Student: A tryptophan stands out at this site on an HNH nuclease domain-containing protein from Streptomyces. How does a minibinder fit around it?

The target sequence: MEREAYTRKEIGERDGWECGHCLTPVPREADPRDPRAPQVDHITAVVQGGADTRDNVTISHRYCNADRWGLGRRCTPAQAGERLARAVVVYEARRGAAR

The starting binder: MDEEEDEEFRELQRQIRRNFEHFVDDFLDDPDSDDSFEDQADFLEFLVSVGLPDVDPAKQRRFFRYLKAQLRPVYFAARRERRRRRR

Predicted structure:
Amino acid sequence: MEREAYTRKEIGERDGWECGHCLTPVPREADPRDPRAPQVDHITAVVQGGADTRDNVTISHRYCNADRWGLGRRCTPAQAGERLARAVVVYEARRGAAR
Amino acid sequence: MDEEEDEEFRELQRQIRRNFEHFVDDFLDDPDSDDSFEDQADFLEFLVSVGLPDVDPAKQRRFFRYLKAQLRPVYFAARRERRRRRR
């Protein structure tokens, strides 16, 4: 069994809308460019052999998922939360400048 | 730029490239995700800008432009393969 059908809403409800990386609330809706935007994230990446199943996914912030794989050190939930907070500051500043 | 700074950029490129493939793979399997390469590249550029605040902006833009060109074929190959499987 390699694949199950699930939705972001289903996974979010299961996880209490708490990010699997930083353990803070994930909004149900957000601008897709917002670092806080909800995303379904694989615990073990499919390219590393992870299954596409409910037990291998978690709700997350888009930035926390990207930061896990990107520039940040794989890290504690508190560190993930700090990086998210910095990203939110930058995002809000860019939105304010664009208006 | 000196040898130490150049080596740091090269290591960062490898890390982002490796992790971008995982990132794209996650997005292609999220049923509610927008999987456009341009949208994902824009978010990656944001990630780089937040993660490298001390690097000269001109170097950041050159770095990202090179990285984006390297990752584009990887993204579309992965997207094609995933769409083939989903059918």

Tutor: The binder's first helix lies against that tryptophan, target W69, its following loop reaches target R8, and its second helix covers target Y63 and A87. Every structure and effect on binding here is a computed estimate, with nothing measured.

Student: Take H22M with D26S. Binder H22 packs against target A45, V47, Q48 and W69 and hydrogen-bonds to Q48. Binder D26 bonds to target H42, near D41.

Tutor: The modelled interface improves, and this becomes the working design. M22 packs against Q48, while the S26 backbone bonds to target N65. Removing an acid beside D41 plausibly relieves repulsion, though either change could be responsible.

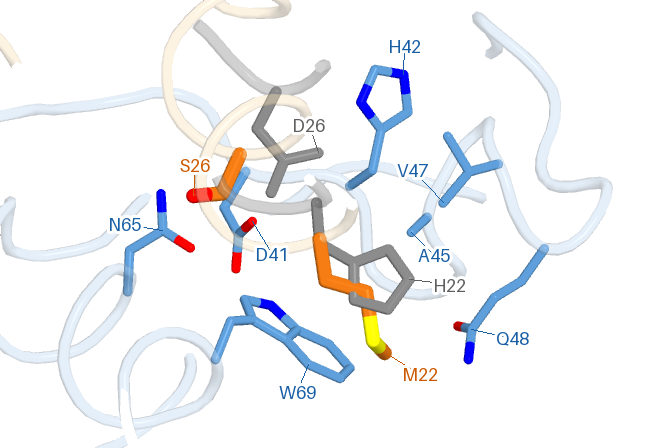
H22M and D26S near target D41, Q48 and W69, with old side chains gray, new ones orange and target residues blue. These views use one predicted model apiece and draw its polar contacts as dashes; some don't hold up in repeat predictions, and the text doesn't count them.

Student: What about D32N and R85L? Loop residue D32 bonds to the backbone of target R8, and R85, in the third helix, pairs with target D52.

Tutor: The prediction is essentially unchanged, so the working design stays. N32 only grazes R8, binder D30 loses its hold on target V40, and L85 meets target M1. Those lost contacts seem dispensable or compensated.

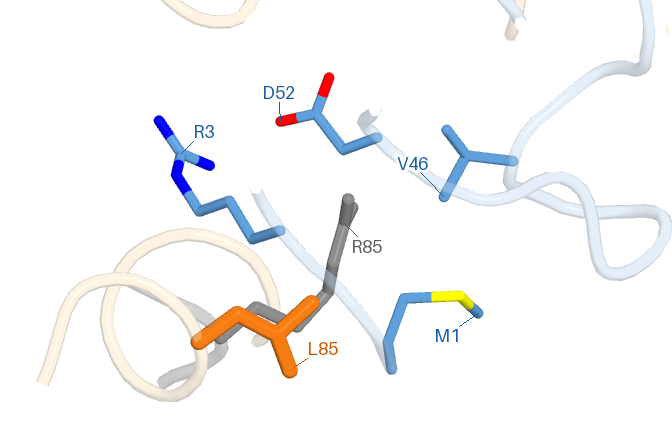
R85L with target M1, R3, V46 and D52.

Student: And F43S with R85W? F43, in the second helix, rests against target R33, P35, R62 and Y63, while R85 has its salt bridge.

Tutor: This mutant is disfavored by the calculation, and its placement is uncertain. Serine may give up the ring's packing without adding anything, but W85 could also be at fault.

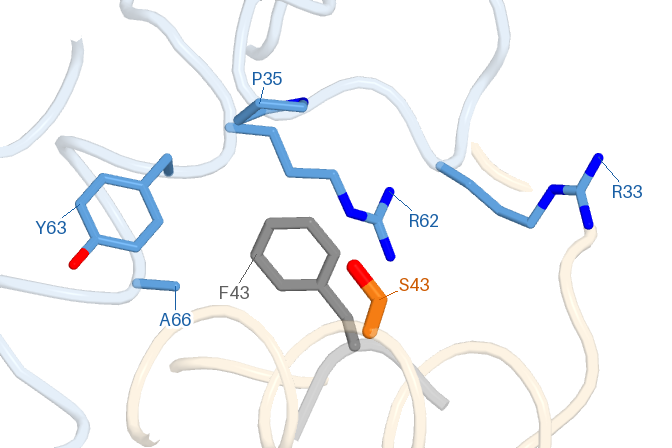
F43S overlaid on the working design's pose, near target P35, R62 and Y63.

Student: Suppose that same F43 changes within the trio D42E, F43D and G51H. Neither D42 nor G51 touches the target consistently.

Tutor: Together they are predicted to stabilize the complex, and all are kept. E42 forms a salt bridge with target R33, and D43 another with R62. H51 bonds to target Y63 and D67 and packs against L71. Acids suit this arginine-rich patch, which may explain why aspartate can replace the ring, though the credit is shared.

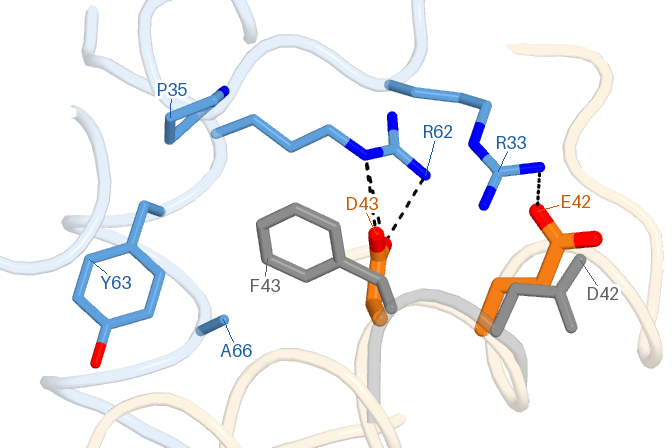
F43D and D42E near target R33, R62 and Y63.

Student: How do L12P, D32S and E42K fare? L12, in the first helix, touches target L71, D32 holds R8, and E42 pairs with R33.

Tutor: The modelled interface deteriorates sharply, leaving no reliable arrangement. Proline may disrupt the helix, and lysine puts a positive charge by an arginine. The serine's share is unknown.

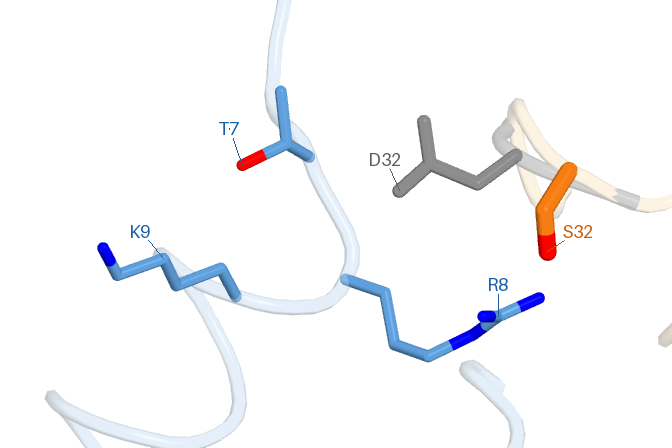
D32S overlaid on the working design's pose, beside target T7, R8 and K9.

Student: Consider Q15E and F27L, both in the first helix. Q15 hydrogen-bonds to target R73, and F27 lies against target R62 and A66.

Tutor: They are expected to hurt badly, and the binder's position becomes doubtful. Leucine may fill the ring's space poorly. Glutamate near an arginine looks reasonable, so the contacts don't explain any harm from E15.

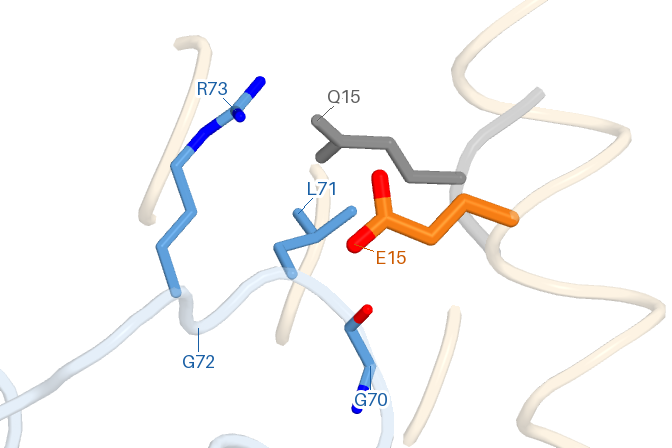
Q15E near target L71 and R73.

Student: What happens with D25L and S26Y? D25 bonds to the backbone of target V46, and S26 sits against W69.

Tutor: The calculation strongly disfavors the pair and finds no dependable fit. Leucine cannot make that hydrogen bond, but tyrosine crowding the space by W69 is also a plausible cause.

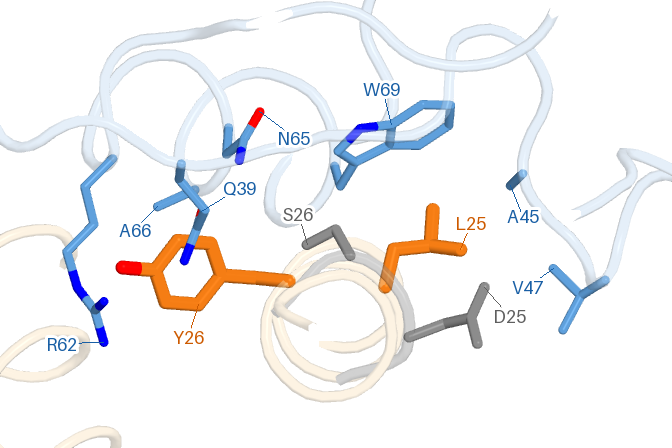
S26Y and D25L overlaid on the working design's pose, near target V47, N65 and W69.

Student: Then S26T with R85A? S26 touches W69, and R85 contacts target V46 as well as D52.

Tutor: A large drop in affinity is predicted, with no trustworthy pose. Threonine's branch may fit poorly here. Alanine removes the salt bridge, but so did leucine without evident cost, which makes that an incomplete explanation.

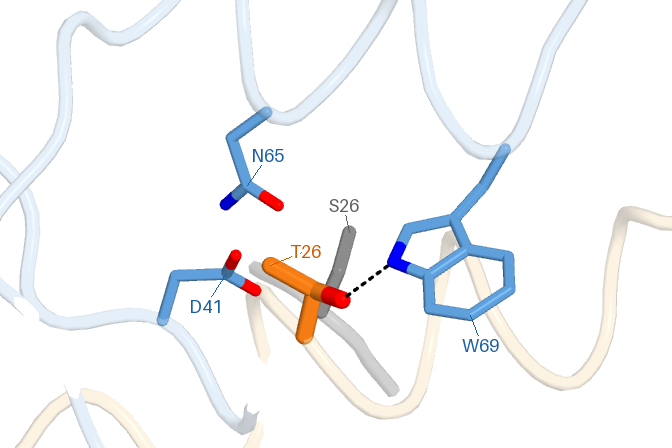
S26T beside target D41, N65 and W69.

Student: How about F27L with F46W? F27 covers R62 and A66, and F46, in the second helix, nestles among target P35, Y63, A87, V90 and Y91.

Tutor: This mutant is predicted to destabilize the complex severely, and no clear binding mode emerges. Tryptophan may be too large for that hydrophobic patch, with the loss of F27 adding to the damage.

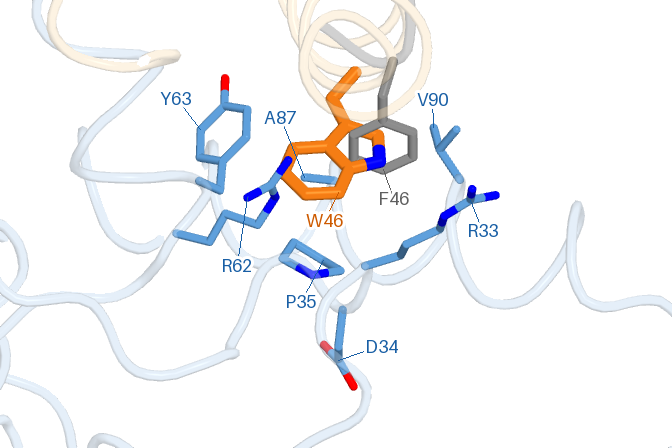
F46W near target P35, Y63, A87 and V90.

Student: Also in the second helix, E45 pairs with target R94, and L47 touches target Y63, A66 and D67. What do E45S and L47F do?

Tutor: They are expected to reduce affinity. S45 makes a hydrogen bond to R94 in place of the salt bridge, F47 packs against target L71 instead, and binder V50 loses target V90. Both the lost charge and the altered packing could matter.

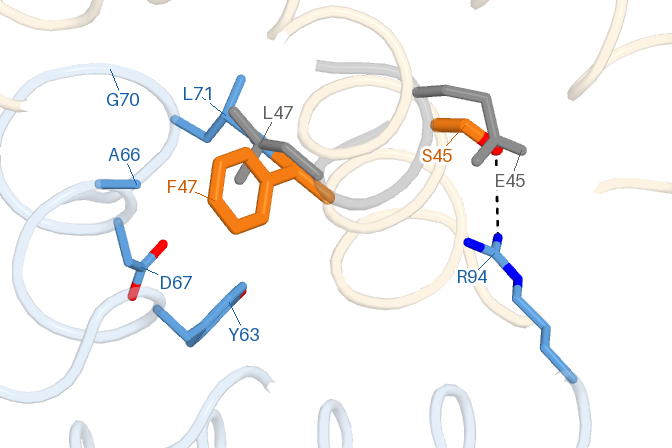
L47F and E45S near target Y63, L71 and R94.

Student: And V50A with R85Y? V50 fits against target Y63, R86, A87 and V90, while R85 contacts V46 and D52.

Tutor: The pair is heavily disfavored by the calculation, which cannot place the binder with confidence. Alanine probably leaves a gap in the hydrophobic contact, although the tyrosine may contribute.

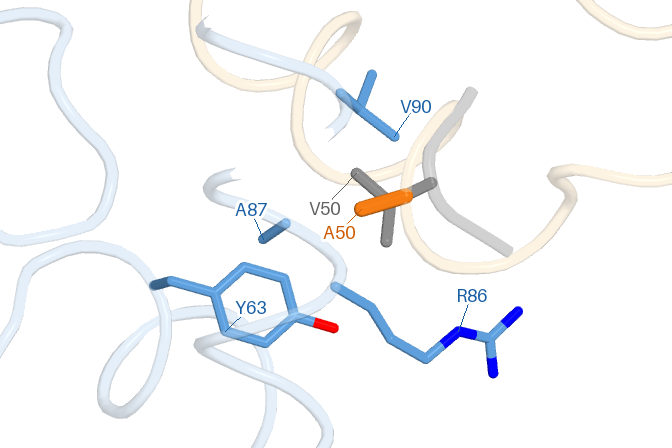
V50A among target Y63, R86, A87 and V90.

Student: What of F23W and D39E? Binder F23 lies on target A66 and G70, and binder D39 just brushes R62.

Tutor: Predicted affinity falls steeply, and the docking is unreliable. Alanine and glycine let a ring lie close to the target's helix, where a larger ring may not fit. The effect of E39 can't be separated out.

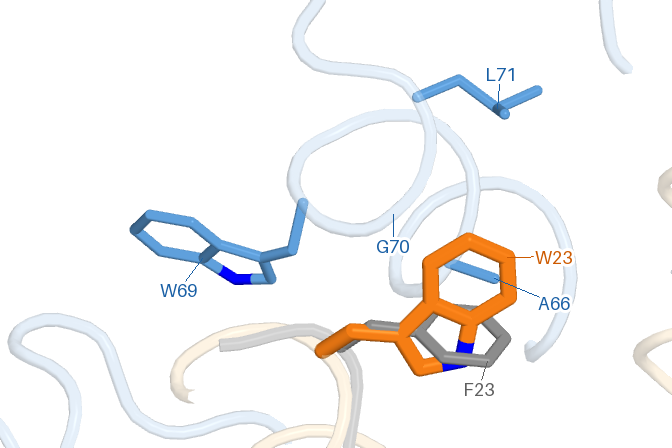
F23W near target A66, W69 and G70.

Student: Now pair F27L with R86K. F27 rests on R62 and A66, and binder R86, in the third helix, sits against target R3, a like charge.

Tutor: The modelled interface deteriorates. L27 only skims target Q39 and N65, and K86 hardly reaches R3. Lost ring packing is the likely cost. The penalty is milder than in the other F27L mutants, suggesting that Q15E and F46W added harm of their own.

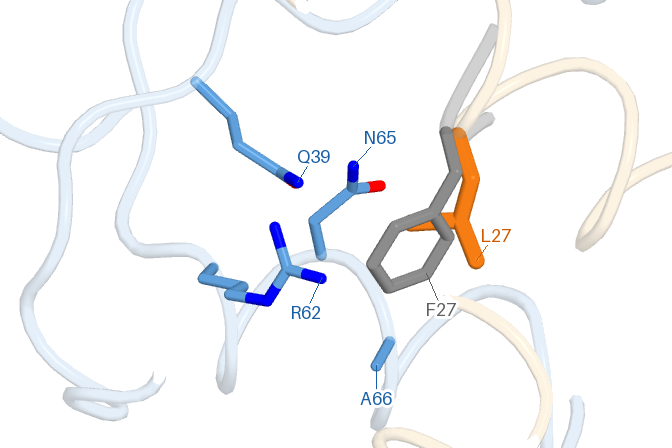
F27L with target Q39, R62, N65 and A66.

Student: What about F27P, D30E and E42D? Besides F27's packing and E42's bridge to R33, loop residue D30 pairs with target R8 and bonds to the V40 backbone.

Tutor: These are expected to hurt greatly, and no convincing pose remains. Proline removes the ring and may distort the helix. The acids keep their charges but change their reach, which could misalign them.

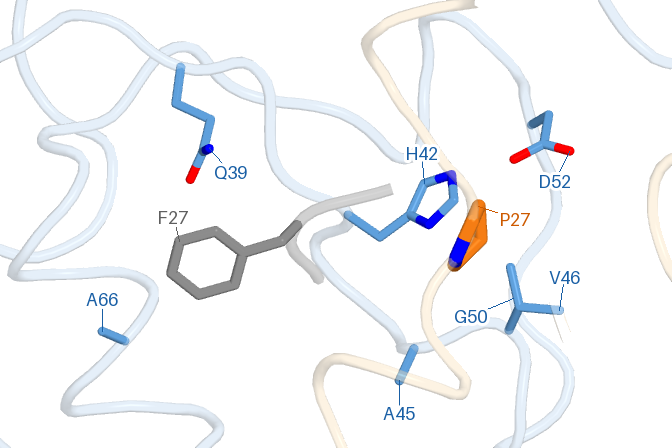
F27P overlaid on the working design's pose, with target Q39, H42 and A66.

Student: Take D25F with F46I. D25 holds the V46 backbone, and F46 contacts P35, Y63, A87, V90 and Y91 on the target.

Tutor: They are expected to enhance affinity, and both enter the working design. F25 packs against target V47, while I46 keeps Y63, A87 and Y91. Binder D29 also shifts from target D41 and H42 to V46, perhaps easing repulsion. D25's hydrogen bond appears replaceable, which casts more suspicion on the earlier S26Y.

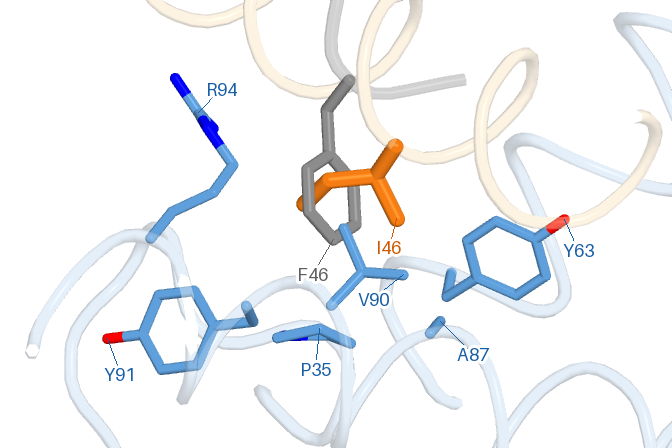
F46I near target Y63, A87 and Y91.

Student: And F9V with D32E? F9, in the first helix, has no lasting target contact, while D32 packs and hydrogen-bonds at R8.

Tutor: This mutant is favored by the calculation and carried forward. E32 keeps a bond to the R8 backbone and adds packing against target T7, perhaps through its extra length. V9 makes no lasting contact either, so any contribution from it is unexplained.

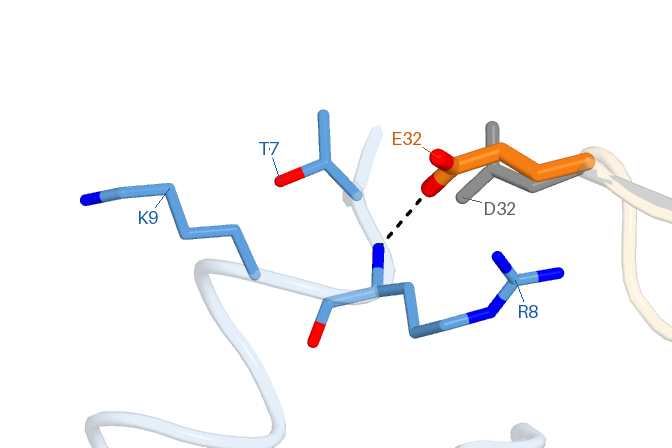
D32E beside target T7, R8 and K9.

Student: How do M22N and D29G turn out? M22 now spans target A45, V47, Q48 and W69, and D29 touches V46.

Tutor: The modelled interface deteriorates greatly, and the binder shifts. N22 barely meets target W69 and G70, G29 loses contact, and binder Q15 lets go of L71. Short, polar asparagine probably cannot cover methionine's patch, and glycine may loosen the helix end.

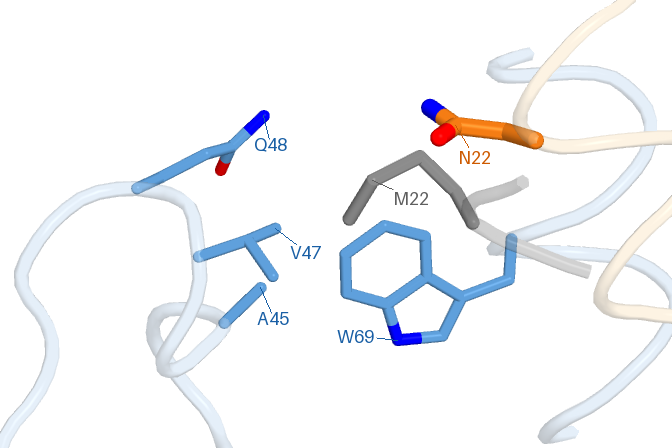
M22N near target A45, V47, Q48 and W69.

Student: Which design comes out best overall?

Tutor: The one carrying F9V, H22M, D25F, D26S, D32E, D42E, F43D, F46I and G51H. The calculation favors it far above the start and models its interface with confidence.

Its sequence: MDEEEDEEVRELQRQIRRNFEMFVFSFLDDPESDDSFEDQAEDLEILVSVHLPDVDPAKQRRFFRYLKAQLRPVYFAARRERRRRRR

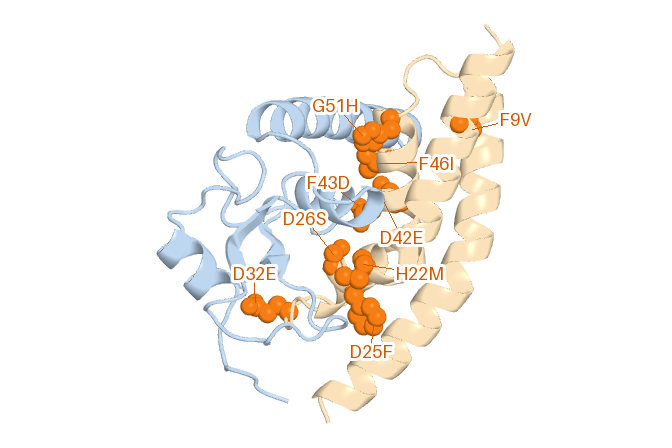
The final complex, with the target pale blue, the binder pale orange and side chains that differ from the start as orange spheres.

Student: So what does this target want from a binder?

Tutor: The predictions favor close hydrophobic packing flanked by acids, though grouped changes leave each residue's role an inference. On the binder's first helix, they favor M22 and F25 against target V47, a small serine at 26 beside target W69, and phenylalanines at 23 and 27 over target A66. On the second, they favor the aliphatic I46, L47 and V50 around target Y63, with H51 bonding to target D67.

Acids suit the target's arginines: binder D30 and E32 at R8, D43 at R62, and E45 at R94. Binder E42 can reach R33, though that bridge does not persist in the final model.

The disfavored mutants suggest avoiding helix prolines, tryptophan at binder positions 23 or 46, anything larger than serine at 26, a positive charge at 42, and smaller side chains at 22, 27 or 50.